# Antibody mutations against a Planctomycetia transposase domain

The target is a Planctomycetia transposase IS111A/IS1328/IS1533 N-terminal domain-containing protein.

Target sequence: MEFTMSARSDAACFVGIDLHKDTLTACTIAAKGGEITYRKIACVAREKVREFLANLPRPSVVAIETVGFYRWLWTEAELVVDQVLLADARGA

Starting antibody Fv, its heavy chain (HC) and light chain (LC) each numbered sequentially: VH: EVQLVESGGGLVQPGGSLRLSCAASGYTSSNYEMNWVRQAPGKGLEWVGRIESPPGVTQYSGKFKGRFTISADTSKNTAYLQMNSLRAEDTAVYYCARYMIVKGLLSVVWGQGTLVTVSS VL: DIQMTQSPSSLSASVGDRVTITCRSSQSISNINGFNLLEWYQQKPGKAPKLLIYKASRLQSGVPSRFSGSGSGTDFTLTISSLQPEDFATYYCFQLGFYTDTFGQGTKVEIK

Computed backbone of the complex, before any changes:
């Protein structure tokens, strides 16, 4: 079965999030001008992760890329950002 | 295929303790998320708590304050529910469950359940 | 914890009937964008629950289109447009939160 979801066309930024062990790495791409920024946040710092997501330019699109599924990050993102995309970067 | 198998249920006297296990098999990853849910005979579903490891964060329903502890051994793909100071009302089938992504879609995998009976 | 209250606690219906089950939360579970992390489960005796609906209105893969979910804020509805023999079961709403999750008390759908 093929299932494809695409980013909303009116997004102000696109964020790719990767979790590895205890660290969240976020790559933010501004829709206007294409500026790229990076952040690293310890996964235990849930409030800092929430603050990062809440301060994204809106509308925000977050893609979560991980070896496996992290329910807590999905919940945090779904409750704060405008669109969440789930990707398995290795399972393509 | 991913399977969850609960074990460790049985008969225990009031005030006793019991540790349940939830073993995962099939495809697994280094992250670990597991929920415990119980259902007393003839009653509804009740969420007990969850562990997410790493980083090892647990959350519990307020109903079970201080009596139940969730842990995991990620090297064994196993989560545990330690139940202390058991009461008759803790009699239930205990399930483990986890969220997964299957072909880009959210899914939930459940175990078969293990029965705990608290009785004299 | 957020409390989830289902209505009715039970109902009797015939094959072909339209069935509506409601779930009310003790406080709003919508985020600022109107998104709701609310699920509906079906459970048959002796079986583990089955996910039907997630994010309040999204149909799980493999679930018949006669099932639908709606609502936001505090009030949510599961609808079965034309009840089938295999739909006699108990239905639960389930709220996913930042910290704790909560099931409703359940609604039993019985054959009339």
């Amino acid at each position: 079965m093929e299932f494809t979801m695409s980013a909303r066309s009116d997004a102000a930024c696109f964020v790719g999030i990767d979790l590895h062990k205890d660290t969240l790495t976020a790559c933010t791409i501004a829709a206007k001008g294409g500026e790229i920024t990076y952040r690293k946040i310890a996964c235990v710092a849930r409030e800092k992760v929430r603050e990062f997501l809440a301060n994204l330019p809106r509308p925000s699109v977050v893609a979560i890329e991980t070896v496996g599924f992290y329910r807590w990050l999905w919940t945090e993102a779904e409750l704060v950002v405008d669109q969440v995309l789930l990707a398995d970067a290795r399972g393509a | 295929e991913v399977q969850l198998v609960e074990s460790g249920g049985g008969l225990v006297q009031p005030g006793g303790s019991l540790r349940l296990s939830c073993a995962a098999s099939g495809y697994t990853s280094s992250n670990y998320e597991m929920n415990w849910v119980r259902q007393a005979p003839g009653k509804g579903l009740e969420w007990v708590g969850r562990i997410e490891s790493p980083p090892g964060v647990t959350q519990y329903s307020g109903k079970f304050k201080g009596r139940f502890t969730i842990s995991a051994d990620t090297s064994k793909n196993t989560a545990y529910l330690q139940m202390n100071s058991l009461r008759a009302e803790d009699t239930a089938v205990y399930y483990c469950a986890r969220y997964m992504i299957v072909k880009g879609l959210l899914s939930v995998v459940w175990g078969q359940g293990t029965l705990v009976t608290v009785s004299s | 914890d957020i409390q989830m209250t289902q209505s009715p606690s039970s109902l009797s219906a015939s094959v072909g009937d339209r069935v509506t089950i409601t779930c009310r939360s003790s406080q709003s579970i919508s985020n600022i964008n109107g998104f709701n992390l609310l699920e509906w489960y079906q459970q048959k005796p002796g079986k583990a629950p089955k996910l039907l609906i997630y994010k309040a209105s999204r149909l799980q893969s493999g679930v018949p289109s006669r099932f639908s979910g709606s609502g936001s804020g505090t009030d949510f509805t599961l609808t079965i447009s034309s009840l089938q023999p295999e739909d006699f079961a108990t239905y639960y709403c389930f709220q996913l939160g930042f910290y704790t999750d909560t099931f409703g008390q359940g609604t039993k759908v019985e054959i009339k």

All structures and binding outcomes here are computed predictions, not measurements.

## HC proline 55 to isoleucine, LC leucine 96 to aspartate

The first parent is the starting design, where HC Pro55 (CDR-H2) rests on target Val44 and LC Leu96 (CDR-L3) on target Arg71 and Trp74. Of the two designs, the parent is the better predicted binder. The candidate has no reliable pose. Losing proline's rigidity or placing a charge against tryptophan could be responsible.

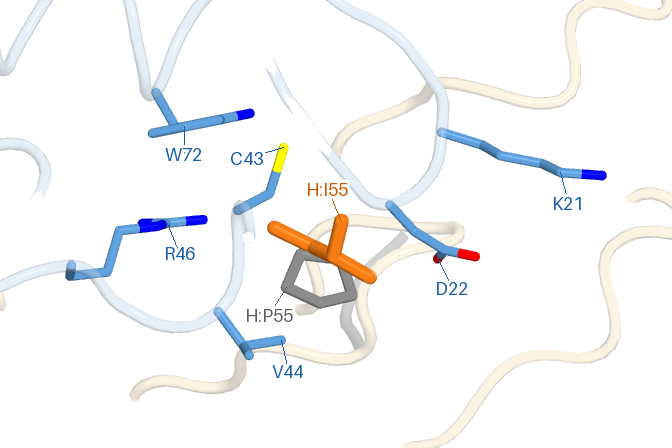
HC proline 55 to isoleucine near target Val44, with the old side chain gray, the new orange and the target blue. The close-ups each come from a single predicted structure, whose polar contacts are dashed; the text follows the consensus of the predictions, so the two can differ.

## HC glutamate 33 to tyrosine, LC asparagine 33 to aspartate

HC Glu33 (CDR-H1) lies against target Arg71, and LC Asn33 (CDR-L1) hydrogen-bonds to target Arg58. The model estimates that these mutations diminish binding, and it cannot place the candidate confidently. Aspartate could in principle pair with Arg58, so the bulky, uncharged tyrosine is the more natural suspect.

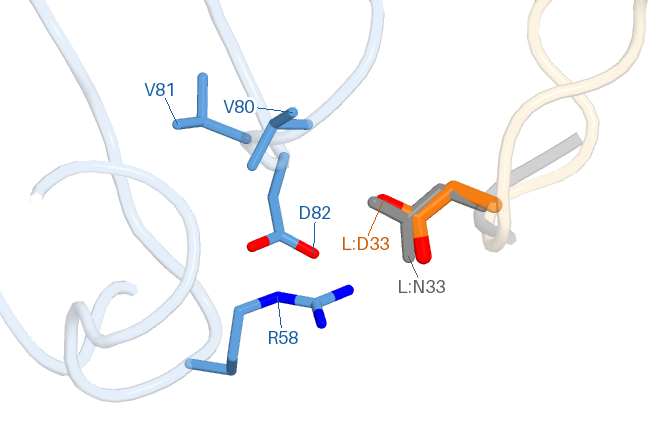
LC asparagine 33 to aspartate, overlaid on the parent's pose near target Arg58 and Asp82.

## HC asparagine 35 to aspartate, HC tyrosine 99 to arginine

HC Asn35 grazes target Arg71, while HC Tyr99 (CDR-H3) packs against target Phe69 and Arg71. Relative to the parent, the pair weakens the predicted association. No dependable pose emerges. Arginine plausibly sacrifices aromatic packing and repels Arg71, though the aspartate may contribute.

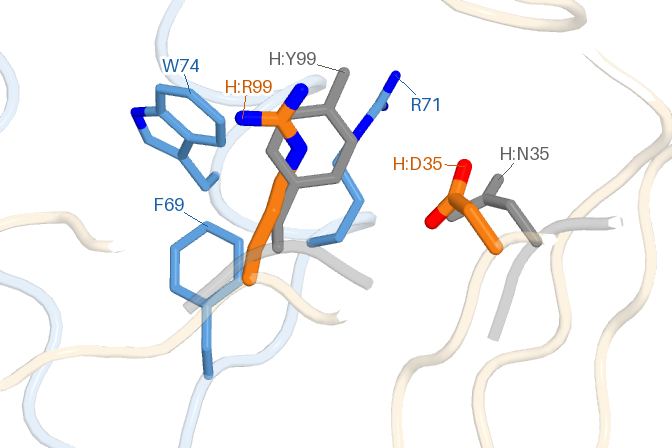
HC asparagine 35 to aspartate and tyrosine 99 to arginine, with target Phe69, Arg71 and Trp74.

## HC leucine 105 to arginine

HC Leu105 (CDR-H3) touches target Phe3. Neither parent nor candidate is clearly the better predicted binder, so the parent stays. The arginine finds no stable partner, while contacts appear elsewhere with target Cys43, Val80 and Asp82. The Phe3 contact seems dispensable.

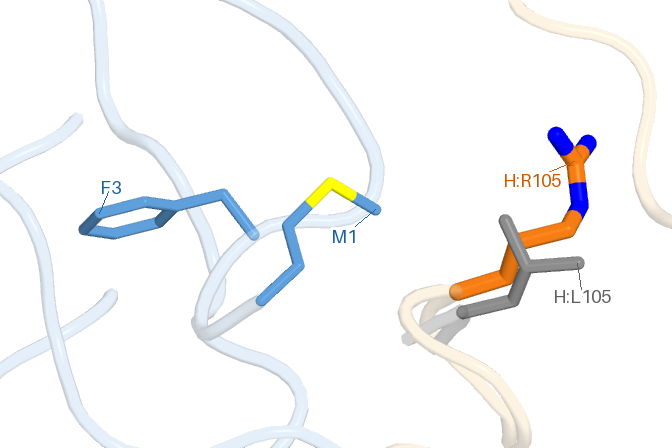
HC leucine 105 to arginine beside target Met1 and Phe3.

## HC arginine 50 to threonine

HC Arg50 (CDR-H2) sits close to the like charge of target Arg71. The model estimates little change in binding, and the arginine is retained. Threonine only brushes Arg71. HC Ser29 gains a hydrogen bond to the target Val67 backbone, but LC contacts with target Asp82 and Arg50 disappear, perhaps offsetting any relief from repulsion.

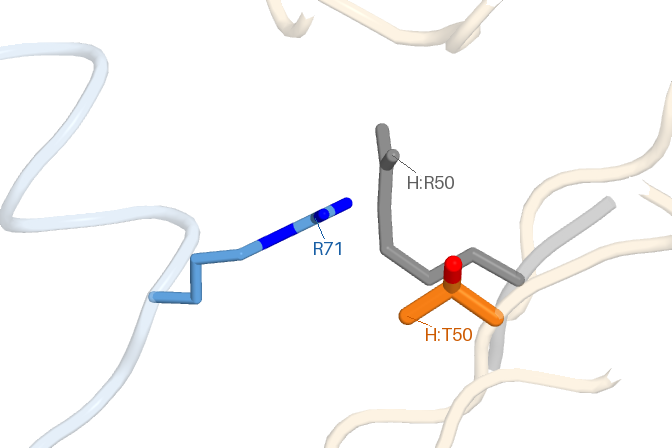
HC arginine 50 to threonine beside target Arg71.

## HC glutamate 52 to arginine, LC tyrosine 99 to phenylalanine

HC Glu52 (CDR-H2) forms a salt bridge with target Arg46, packs on target Trp72 and hydrogen-bonds to its backbone. LC Tyr99 (CDR-L3) skims target Arg50. These mutations greatly weaken the predicted association, leaving no trustworthy pose. Reversing a charge beside Arg46 is a likelier cause than removing a hydroxyl, although neither is tested alone.

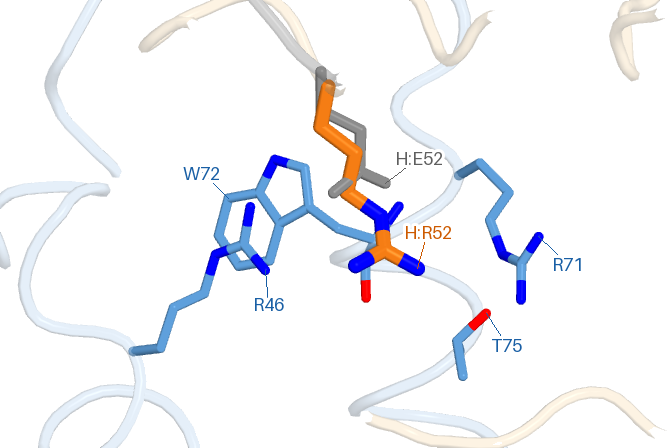
HC glutamate 52 to arginine, overlaid on the parent's pose near target Arg46 and Trp72.

## LC asparagine 33 to tryptophan, LC phenylalanine 98 to aspartate

LC Asn33 bonds to target Arg58, and LC Phe98 (CDR-L3) covers target Arg50, Glu76 and Leu79. The parent is by far the better predicted binder, and the candidate's placement is uncertain. Tryptophan may crowd a small polar site, while aspartate would put a negative charge beside Glu76 and forfeit hydrophobic packing.

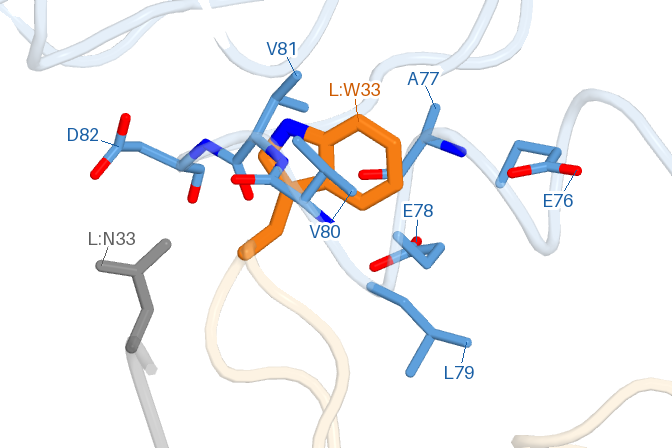
LC asparagine 33 to tryptophan, overlaid on the parent's pose beside target Glu76 through Asp82.

## LC leucine 96 to isoleucine, LC aspartate 101 to isoleucine

In CDR-L3, Leu96 packs against target Arg71 and Trp74, and Asp101 forms a salt bridge with Arg71. The model estimates that the pair reduces binding, and offers no firm pose. Isoleucine cannot replace the salt bridge, and its branching may also fit poorly at position 96.

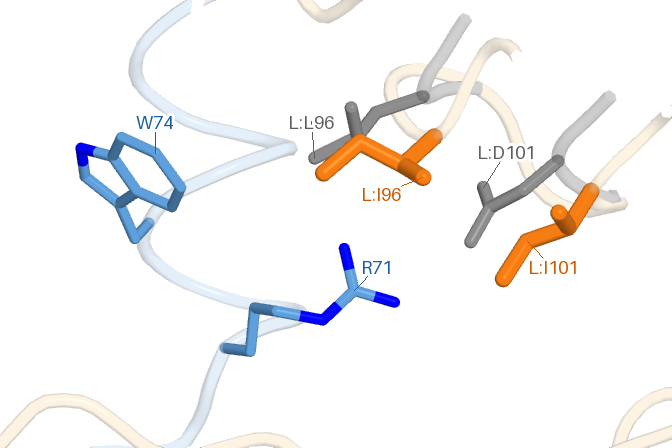
LC leucine 96 and aspartate 101 to isoleucine, with target Arg71 and Trp74.

## LC isoleucine 32 to asparagine

LC Ile32 (CDR-L1) makes only glancing contact with target Arg58. The mutation leaves the predicted association about the same and is not kept. Asparagine grazes target Leu79, while HC Asn31 loses its bond to target Phe69 and LC Phe98 leaves target Arg50. Position 32 appears peripheral.

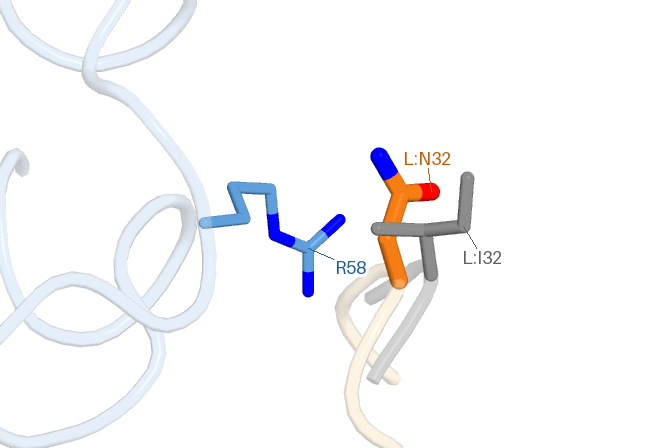
LC isoleucine 32 to asparagine near target Arg58.

## HC glutamate 33 to tyrosine, HC arginine 98 to asparagine

HC Glu33 contacts target Arg71, whereas HC Arg98 (CDR-H3) has no persistent target partner. The parent is again the better predicted binder, and the candidate's pose is unresolved. Both candidates with HC Tyr33 fare worse, which implicates it without proof, since Arg98 may support the loop.

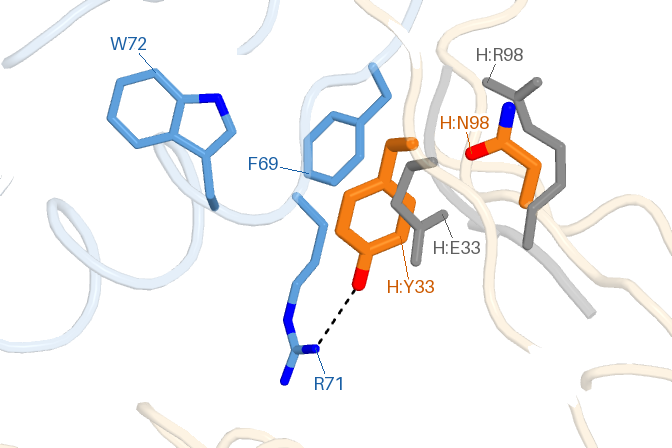
HC glutamate 33 to tyrosine and arginine 98 to asparagine, with target Phe69, Arg71 and Trp72.

## HC asparagine 31 to glutamine

HC Asn31 (CDR-H1) touches target Gly68 and Tyr70 and hydrogen-bonds to the target Phe69 backbone. The model estimates essentially unchanged binding, so asparagine stays. Glutamine packs on Tyr70 and bonds to it instead, apparently an even trade for the longer amide.

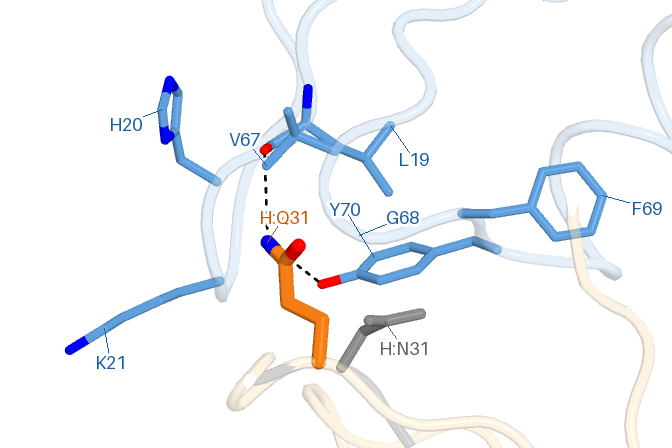
HC asparagine 31 to glutamine near target Gly68, Phe69 and Tyr70.

## LC isoleucine 32 to leucine, LC phenylalanine 98 to leucine

LC Ile32 brushes target Arg58, and LC Phe98 lies on target Arg50, Glu76 and Leu79. Relative to the parent, these mutations greatly strengthen the predicted association, and the candidate becomes the parent.

Leu32 has no lasting target contact. Leu98 packs on target Thr75, Glu76 and Leu79, and its backbone bonds to target Arg46. The neighboring LC Gly97 backbone gains a bond to target Arg71, while LC Phe35 leaves target Asp82. A smaller hydrophobe may let CDR-L3 settle closer to the helix, but neither mutation is isolated.

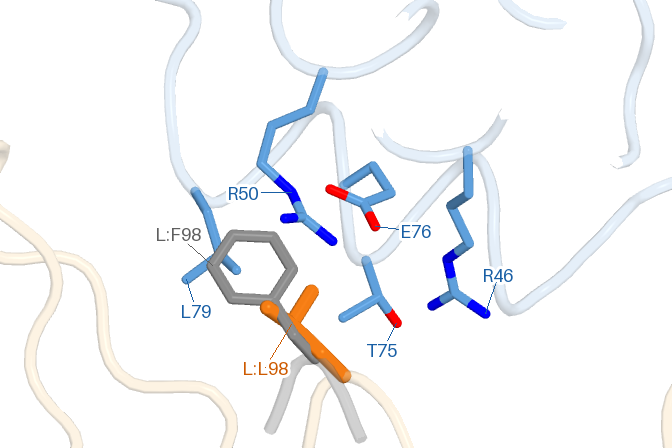
LC phenylalanine 98 to leucine among target Arg46, Arg50, Thr75, Glu76 and Leu79.

## HC glutamate 33 to aspartate, HC proline 54 to methionine

HC Glu33 rests on target Arg71. HC Pro54 (CDR-H2) touches target Lys21 and Tyr70, with its backbone bonded to target Trp72. Of the two designs, the candidate is the better predicted binder, and both mutations carry forward.

Met54 keeps the Tyr70 and Trp72 interactions and reaches target Leu19, His20 and Asp22. Asp33 lightly touches Tyr70 and Arg71, and LC Leu98 loses its bond to target Arg46. Methionine's flexible reach could explain the gain, but the shorter acid may share the credit.

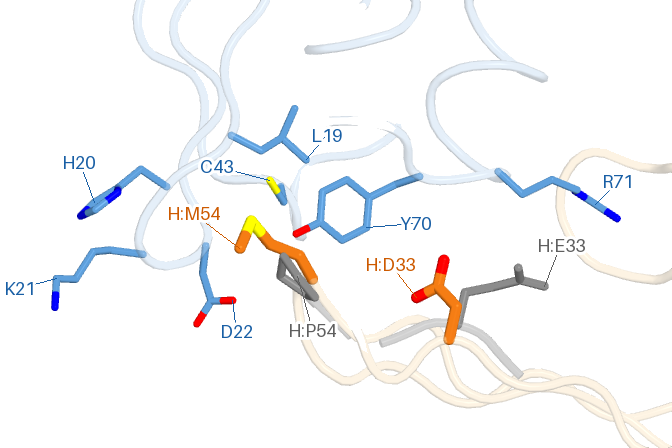
HC proline 54 to methionine and glutamate 33 to aspartate, with target Leu19 through Asp22, Tyr70 and Arg71.

## LC phenylalanine 35 to tyrosine

LC Phe35 (CDR-L1) now has no consistent target contact. The model estimates that the mutation makes little difference to binding, and the parent stands. Tyrosine just reaches target Glu78, so its hydroxyl seems to add nothing useful.

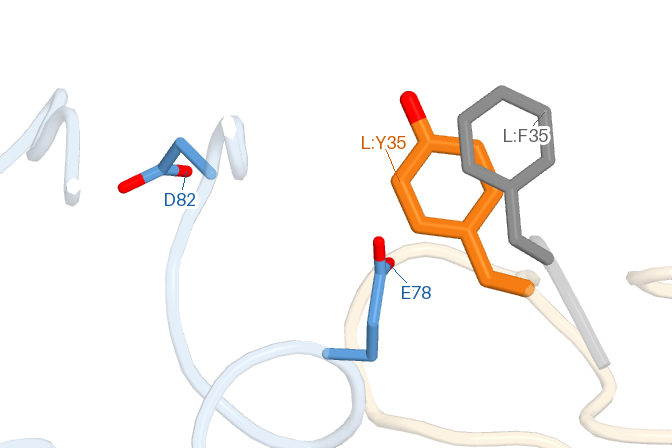
LC phenylalanine 35 to tyrosine near target Glu78 and Asp82.

## HC isoleucine 101 to tyrosine

HC Ile101 (CDR-H3) packs against target Thr66, Phe69 and Leu86. The mutation strengthens the predicted association and joins the parent. Tyrosine keeps Phe69 and Leu86 but gives up Thr66. The contacts alone do not explain the gain, though a broad ring may cover this hydrophobic patch better.

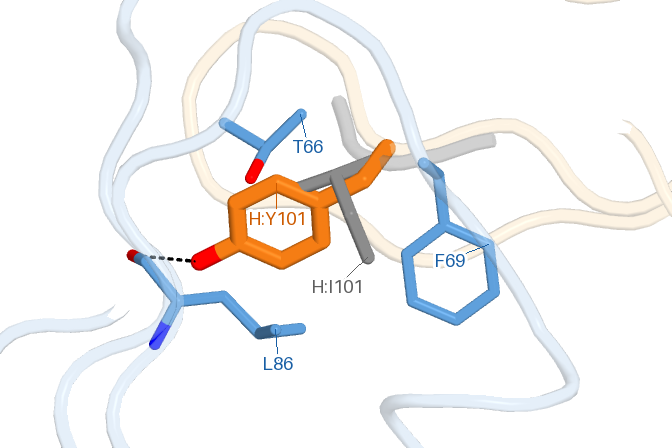
HC isoleucine 101 to tyrosine against target Thr66, Phe69 and Leu86.

## LC asparagine 31 to tyrosine, LC asparagine 33 to histidine

In CDR-L1, Asn31 bonds to the target Glu78 backbone and touches target Leu79. Asn33 bonds to target Arg58 and the Val81 backbone and rests on target Asp82. The parent is much the better predicted binder. The candidate adopts a different pose, with Tyr31 on target Trp74 and Leu86 and His33 bonded to target Glu2. The rings probably cannot reproduce the compact amides' hydrogen bonds.

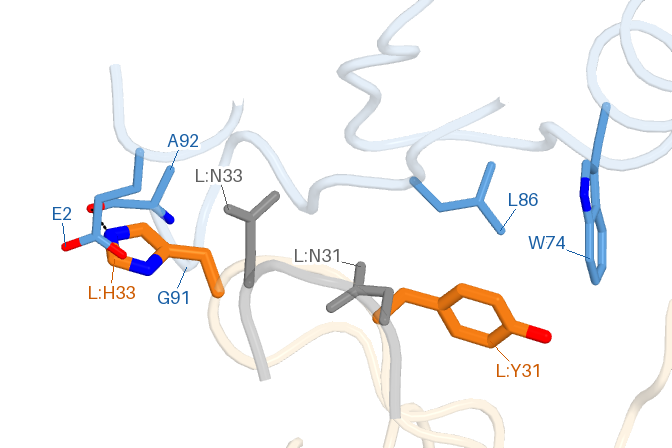
LC asparagine 31 to tyrosine and asparagine 33 to histidine near target Glu2, Trp74 and Leu86, with the parent overlaid on the candidate's pose.

## HC serine 53 to valine

HC Ser53 (CDR-H2) sits against target Tyr70, and its backbone bonds to target Trp72. The model estimates that valine sharply diminishes binding. Val53 holds no stable contact, HC Asn31 loses its bond to target Phe69, and HC Met54 leaves target Asp22. New contacts from HC Ser29 and Asp33 do not compensate. The branched side chain likely disturbs a tightly fitted loop.

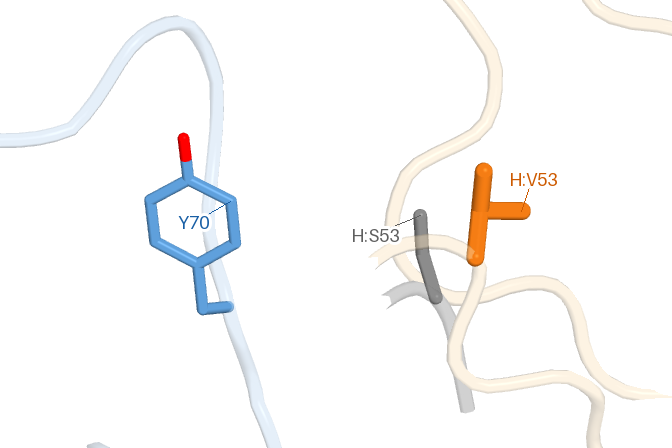
HC serine 53 to valine beside target Tyr70.

## LC asparagine 31 to tyrosine, LC phenylalanine 35 to tyrosine

LC Asn31 engages target Glu78 and Leu79, while LC Phe35 has no regular partner. Relative to the parent, the pair severely weakens the predicted association, and no convincing pose remains. Tyr35 alone is neutral in the preceding parent, so Tyr31 is the probable cause, perhaps through crowding and loss of the bond to Glu78.

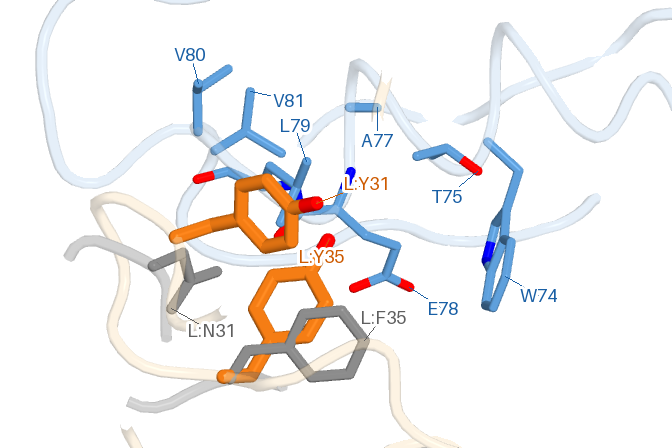
LC asparagine 31 and phenylalanine 35 to tyrosine, overlaid on the parent's pose near target Trp74, Glu78 and Leu79.

## The resulting design

The best design combines LC Leu32 and Leu98 with HC Asp33, Met54 and Tyr101. It is predicted to bind far better than the start, with a confidently modelled interface.

Final sequence: VH: EVQLVESGGGLVQPGGSLRLSCAASGYTSSNYDMNWVRQAPGKGLEWVGRIESMPGVTQYSGKFKGRFTISADTSKNTAYLQMNSLRAEDTAVYYCARYMYVKGLLSVVWGQGTLVTVSS VL: DIQMTQSPSSLSASVGDRVTITCRSSQSISNLNGFNLLEWYQQKPGKAPKLLIYKASRLQSGVPSRFSGSGSGTDFTLTISSLQPEDFATYYCFQLGLYTDTFGQGTKVEIK

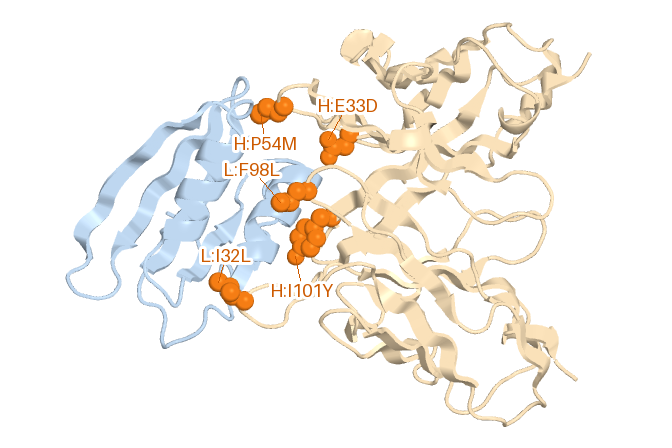
The final complex, with the target pale blue, the binder pale orange and the mutated side chains as orange spheres.

## What the predictions favor

The interface centers on the target stretch from Phe69 to Leu79. The predictions favor acids near its basic residues: LC Asp101 and HC Asp33 at target Arg71, and HC Glu52 at target Arg46. LC Lys55 supplies the opposite pairing with target Glu78.

Target Phe69 and Leu86 suit aromatic cover, from HC Tyr101 on both and HC Tyr99 on Phe69. Leucines at HC 106 and LC 37, 96 and 98 line the target helix, and flexible HC Met54 extends toward target Leu19 and His20. Small polar residues are favored at HC 53 and LC 31 and 33, which bond to the target through backbone or side chain. HC 31, 50 and 105 and LC 32 and 35 tolerate the substitutions tried.

The predictions disfavor valine at HC 53 and, less directly, tyrosine at LC 31. Paired mutations also caution against rings at position 33 of either chain, removing the salt-bridging acids, and charging the packing positions HC 99, LC 96 and LC 98.